The target is a Streptomyces protein of peptidase inhibitor family I36.

Target sequence: MRSIRKVSALLAVTASVATLGLASSPAHAAVDYAGCRSGYVCIYPDASWNNSRPEHDYYTYGVHQLYDEFGVHRVFNNQTGGAVVRLCTDRAGRNCTASMGAFLYEDINLTPYNSIKLSTS

Starting nanobody (numbered sequentially): QVQLVESGGGLVQAGGSLRLSCAASGFTFKINYMGWYRQAPGKQRELVAAIDPEGPEGYADFVKGRFTISRGNAKNTVYLQMNSLSVEDTAVYYCATVLKLSRPHGAEWYWGQGTQVTVSS

In silico complex, binder last:
């Protein structure tokens, strides 16, 4: 039985699509995972967890430059609060991919990317 | 159709143990993340334990060695062994997985109906 409480008049007015996403996404505030501390985005040396040893981690919202990231790397978003990460071709965080949500990872060829952007949305 | 069915909850005395099971169907179990979450009345749903198909396990800080997540790929089942239970562990426990829709876009979370764990002092 689908609850109509999630689609009440108040919730229906507030970008219901985003609400559906939030209702589907759990809070992951307190779990270090695969060597990536809670609240961080981590990059691994290859397309694996590398025995739970990331090569870089990023915490603060904003743009972080990537250096010498060539070939396929695992990028893991272990941020809290539903924060997202994007890869950007520009060093100043422009021309970015679609966002990757919290507690998700992708194995991505990082060669064309020169920055990573952490943000709340 | 994705289906997750939890079992093994119940009433247990403080200091006791329970083993939760989550039978999964409708997706390729052995290549997908599996996690256990819990929600107590009036609190947000929180991650308890997680397991990746490549092997890494993660536990919330409050677990502190008392719980063990495992997976049985032949049975499409994820388990949570809970030892040294206390009243603070009283909650509905949910099994979850996430399926990626397409890279780098979107993911869809799937949840079981939950199993009640009640710890009496």

All structures and binding outcomes here are computed, with no measurements behind them.

## Trial 1: E54W, K100Y, W109E

The binder bearing E54W, K100Y and W109E is predicted to fall far short of the parent sequence, meaning the best design so far. The variant cannot be placed reliably on the target. The mutations remove CDR2 E54's salt bridge to target R74 and, in CDR3, both a hydrogen-bonding lysine and the tryptophan lying against target P26 and H28. Any of these losses could matter.

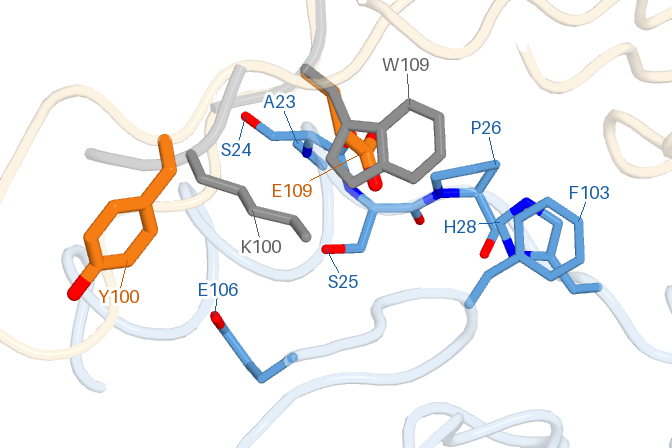
W109E and K100Y overlaid on the parent pose near target P26, H28 and E106, with old side chains gray, new ones orange and target residues blue. Here and below, any dashes link polar atoms that lie close in one sampled model; only those that persist from model to model count as bonds in the text.

## Trial 2: I51L, K100L

When introduced together, I51L and K100L impair predicted binding. In the parent, I51 only grazes target Y33, while K100 hydrogen-bonds to the backbone of target Y105. A leucine side chain cannot make that bond, a plausible cost, though the variant has no dependable pose to inspect.

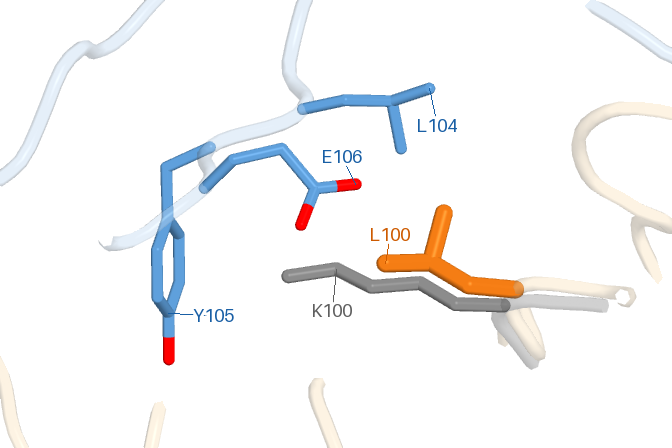
K100L overlaid on the parent pose beside target L104, Y105 and E106.

## Trial 3: E57T, V98L

The E57T/V98L variant is expected to bind far more avidly than the parent sequence, and both mutations are kept. In CDR3, L98 meets target L104 as valine did, and its extra reach may improve the hydrophobic fit. T57 stays peripheral in CDR2. The binder also shifts, gaining a hydrogen bond from D52 to target Y33 while P56 loses contact with that residue. Neither mutation can be credited alone.

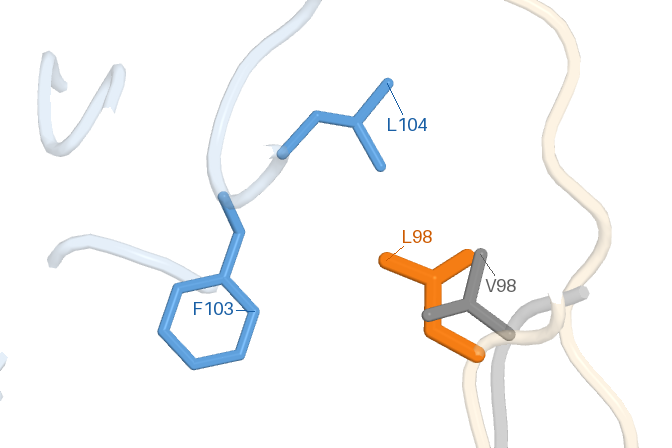
V98L beside target F103 and L104.

## Trial 4: A50F, I51L, P56W

Computationally, the binder carrying A50F, I51L and P56W binds much less favorably than the parent sequence. In the parent's CDR2, A50 rests against target Y33, and P56 against target A34 and W49. Two bulky aromatics may crowd this patch, but no reliable pose emerges to confirm it.

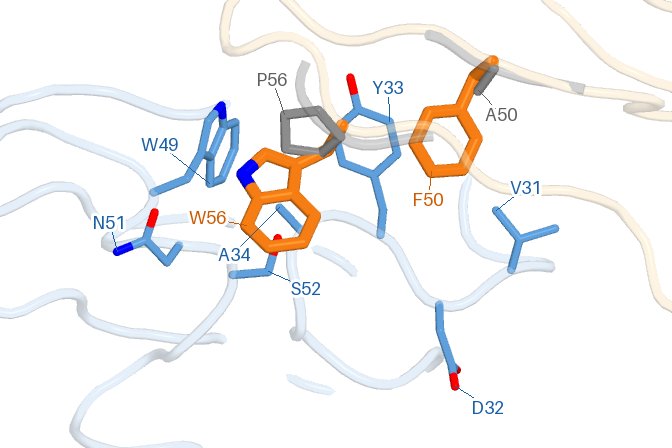
P56W and A50F overlaid on the parent pose near target Y33, A34 and W49.

## Trial 5: F29G, P56V, W109D

The F29G/P56V/W109D variant is predicted to bind far less tightly than the parent sequence. Its placement is uncertain. In the parent, CDR1 F29 makes no lasting target contact, whereas W109 covers target P26 and F103. As in trial 1, an acid replaces a large ring on a nonpolar surface, making W109D a suspect.

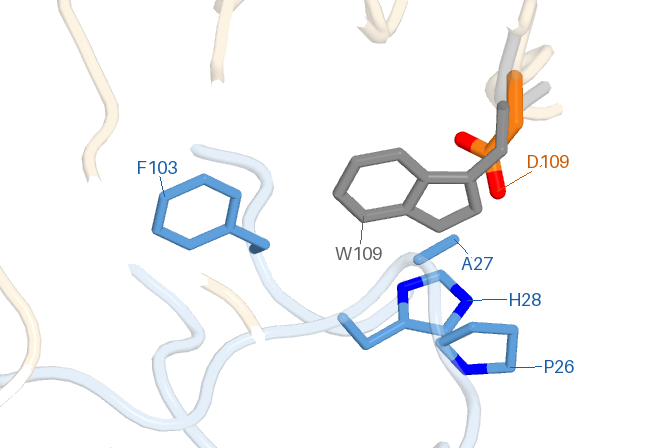
W109D near target P26, H28 and F103.

## Trial 6: F29G, P56V, H105F

What F29G, P56V and H105F produce is tighter predicted binding, and all three carry forward. CDR3 F105 keeps histidine's contacts with target A98, S99 and M100 and adds T97, E106 and I108, suggesting that this patch suits a nonpolar ring. V56 regains packing and a backbone hydrogen bond with target Y33, while G29 stays off the interface. In CDR1, N32 and Y33 gain hydrogen bonds to the target backbone. Since trial 5 shares F29G and P56V, the gap between the two variants comes from positions 105 and 109.

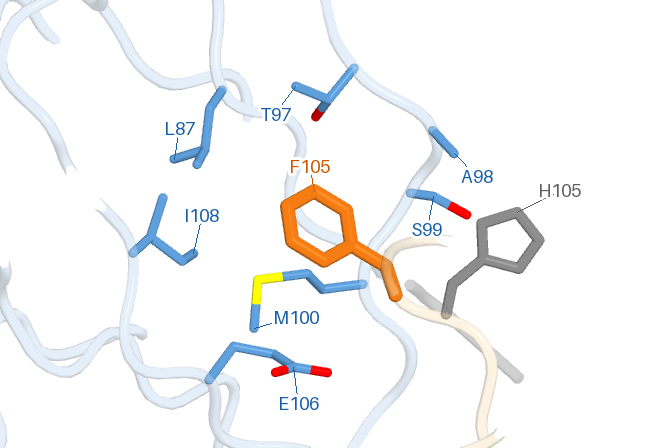
H105F among target T97, A98, M100, E106 and I108.

## Trial 7: I51L, V56Y, L98E

The binder bearing I51L, V56Y and L98E is predicted to underperform the parent sequence. L51 remains marginal, and Y56 keeps valine's contacts while adding a hydrogen bond to the backbone of target N51. E98 still meets target L104, but putting a charge against that hydrocarbon may outweigh the added bond.

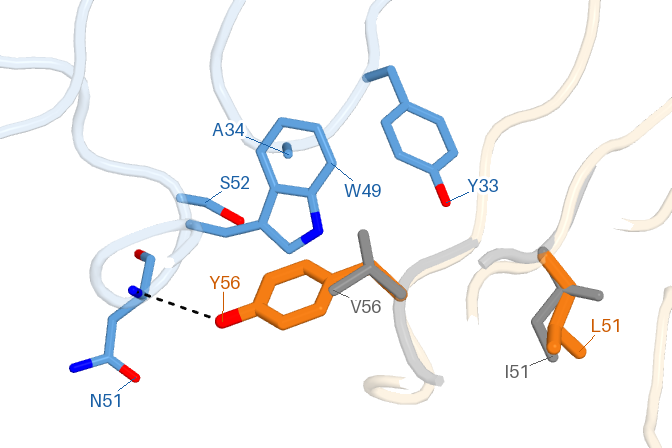
V56Y and I51L near target Y33, W49 and N51.

## Trial 8: L98Y

Introduced alone, L98Y severely impairs modelled binding. Y98 keeps contact with target L104 and adds a hydrogen bond to the backbone of target Y105. However, the binder shifts, losing a hydrogen bond from D52 to target Y33 and a salt bridge from K100 to target E106. Tyrosine may be too large for the parent's fit.

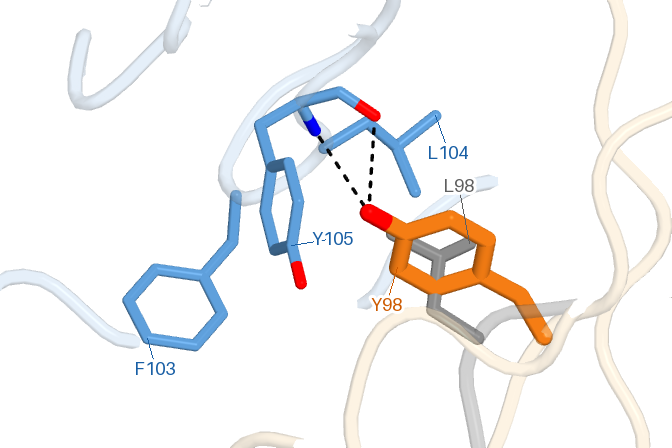
L98Y beside target F103, L104 and Y105, with the parent overlaid on the new pose.

## Trial 9: Y33K

The binder's Y33K variant is expected to bind more avidly than the parent sequence, and replaces it. In CDR1, K33 retains packing with target Y33 and F103 and the hydrogen bond to the latter's backbone, while trading target Y105 for F76. Binder N32 also gains contact with target L104. A flexible chain with a polar tip may fit among these aromatics better than a rigid ring.

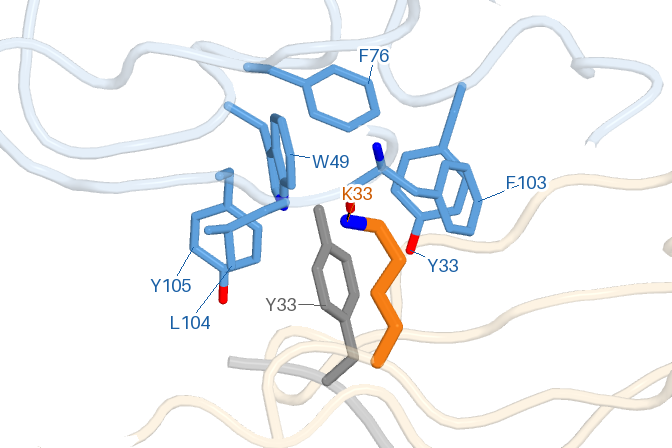
Binder Y33K among target Y33, F76, F103 and Y105.

## Trial 10: E54D, L98S

Computationally, the binder carrying E54D and L98S compares very unfavorably with the parent sequence. D54 preserves both packing with target W49 and the salt bridge to target R74, but S98 scarcely reaches target L104. The pose moves, and binder N32 and K33 lose contacts. Lost hydrophobic bulk at position 98 seems the likelier cause.

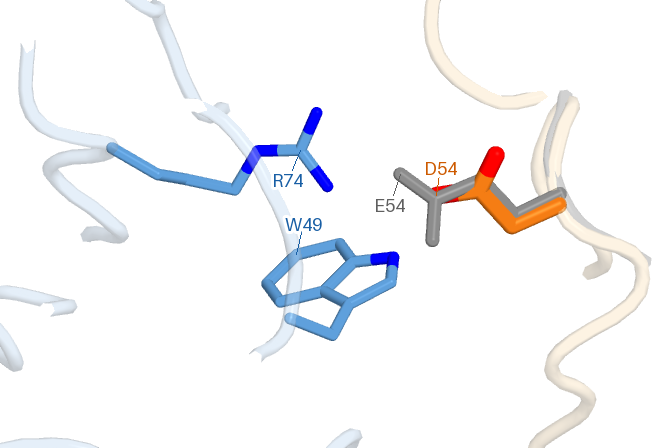
E54D beside target W49 and R74, with the parent overlaid on the new pose.

## Trial 11: N32E, K33F, E108K

The N32E/K33F/E108K variant is predicted to bind much less tightly than the parent sequence. E32 keeps asparagine's contacts, and CDR3 position 108 stays off the interface. F33 touches more target aromatics but loses the hydrogen bond to the backbone of target F103, while binder D52 loses contacts with target Y33 and W49. These losses or the altered charges could be responsible.

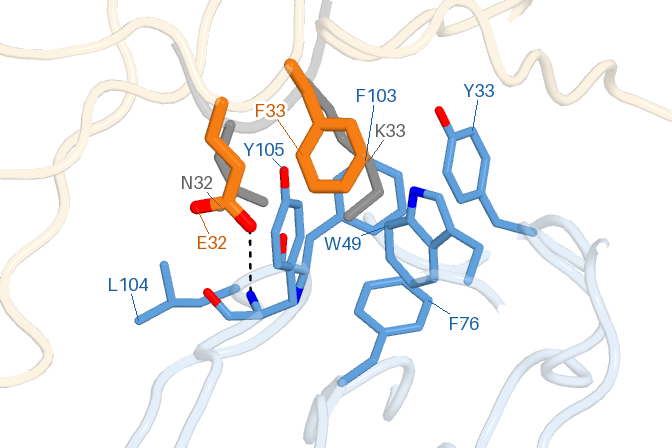
K33F and N32E near target W49, F76, F103 and Y105.

## Trial 12: G58V

What G58V produces is far weaker predicted binding. CDR2 G58 only brushes target D32 and Y33, whereas valine presses against target V31 and Y33. The binder moves, and N32 loses its hydrogen bond to the backbone of target Y105. The added side chain probably levers the binder out of position.

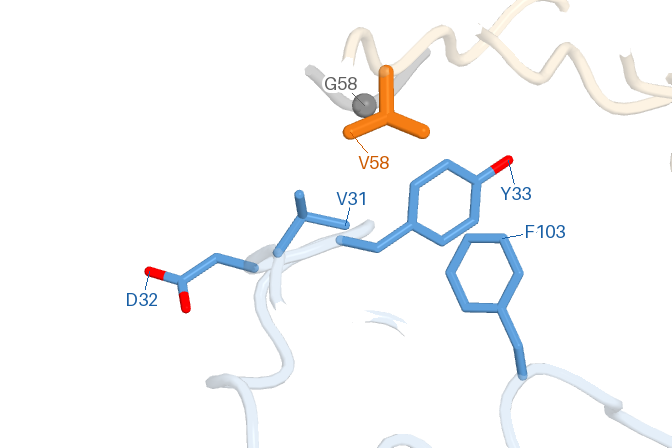
G58V beside target V31, D32 and Y33.

## Trial 13: I51V, D52T, W109F

The binder bearing I51V, D52T and W109F is predicted to underperform the parent sequence by a wide margin. No trustworthy pose results. D52T may disrupt hydrogen bonds to target Y33 and W49, and W109F offers target P26 and F103 a smaller ring, but the effects cannot be separated.

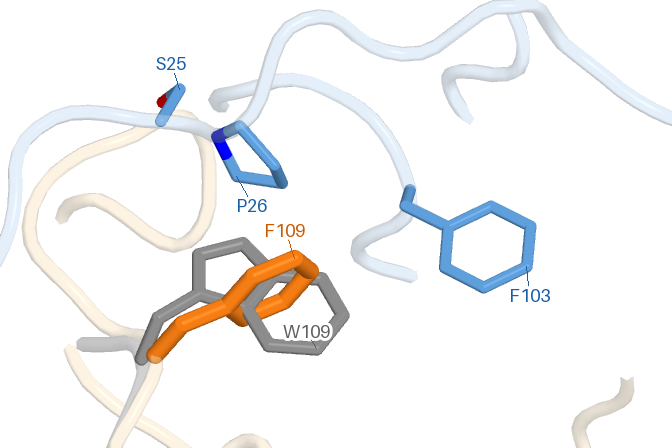
W109F overlaid on the parent pose near target P26 and F103.

## Trial 14: T57M

When introduced into this binder, T57M has essentially no effect on predicted binding and is not kept. Methionine, like threonine, only skims target Y33, which suggests a tolerant position at the rim.

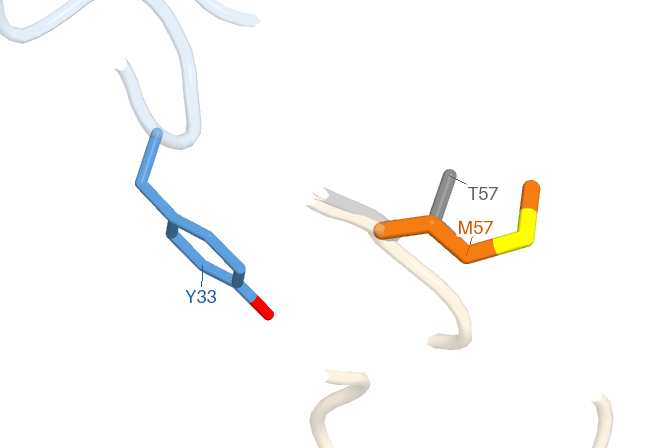
T57M beside target Y33.

## Trial 15: K33F

The K33F variant is expected to bind less avidly than the parent sequence. F33 still touches target F103 but loses the hydrogen bond to its backbone, along with packing against target Y33 and F76. Both lysine and tyrosine make that bond, so a donor appears useful here. The drop is smaller than in trial 11, implying a further cost there from N32E, E108K or both.

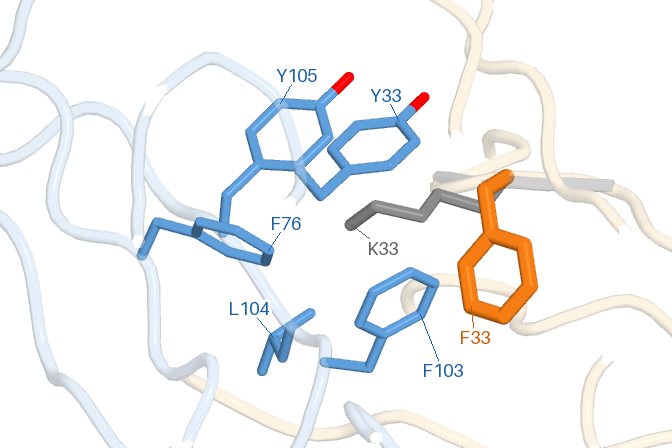
K33F near target Y33, F76 and F103.

## The best design and what the target favors

The best design comes from trial 9 and carries F29G, Y33K, P56V, E57T, V98L and H105F. It has a confidently modelled interface and is predicted to bind far better than the start.

Final sequence: QVQLVESGGGLVQAGGSLRLSCAASGFTGKINKMGWYRQAPGKQRELVAAIDPEGVTGYADFVKGRFTISRGNAKNTVYLQMNSLSVEDTAVYYCATLLKLSRPFGAEWYWGQGTQVTVSS

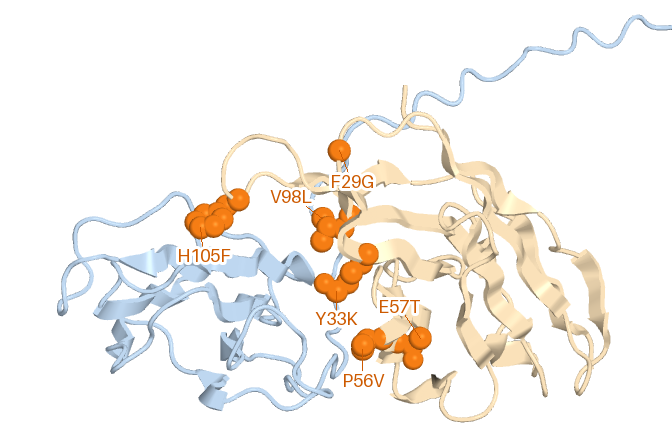
The final complex, with the target pale blue, the binder pale orange and side chains that differ from the start as orange spheres.

In CDR3, the predictions favor a medium-sized aliphatic residue, leucine, at 98 against target L104, phenylalanine at 105 against target M100 and I108, and tryptophan at 109 over target P26 and F103. Binder K100 pairs with target E106. In CDR1, they favor lysine at 33, which packs among target aromatics and, like binder N32, hydrogen-bonds to the backbone of a target strand. In CDR2, the favored arrangement has D52 and V56 engaging target Y33 and W49, an acid at 54 facing target R74, and glycine at 58.

Single mutations argue against tyrosine at binder position 98, valine at 58 and phenylalanine at 33. Combined mutations argue, less directly, against small polar or acidic residues at 98, acids at 109 and paired bulky aromatics at 50 and 56. Overall, the predictions favor snug nonpolar packing that preserves the surrounding hydrogen bonds over extra contacts gained at their expense.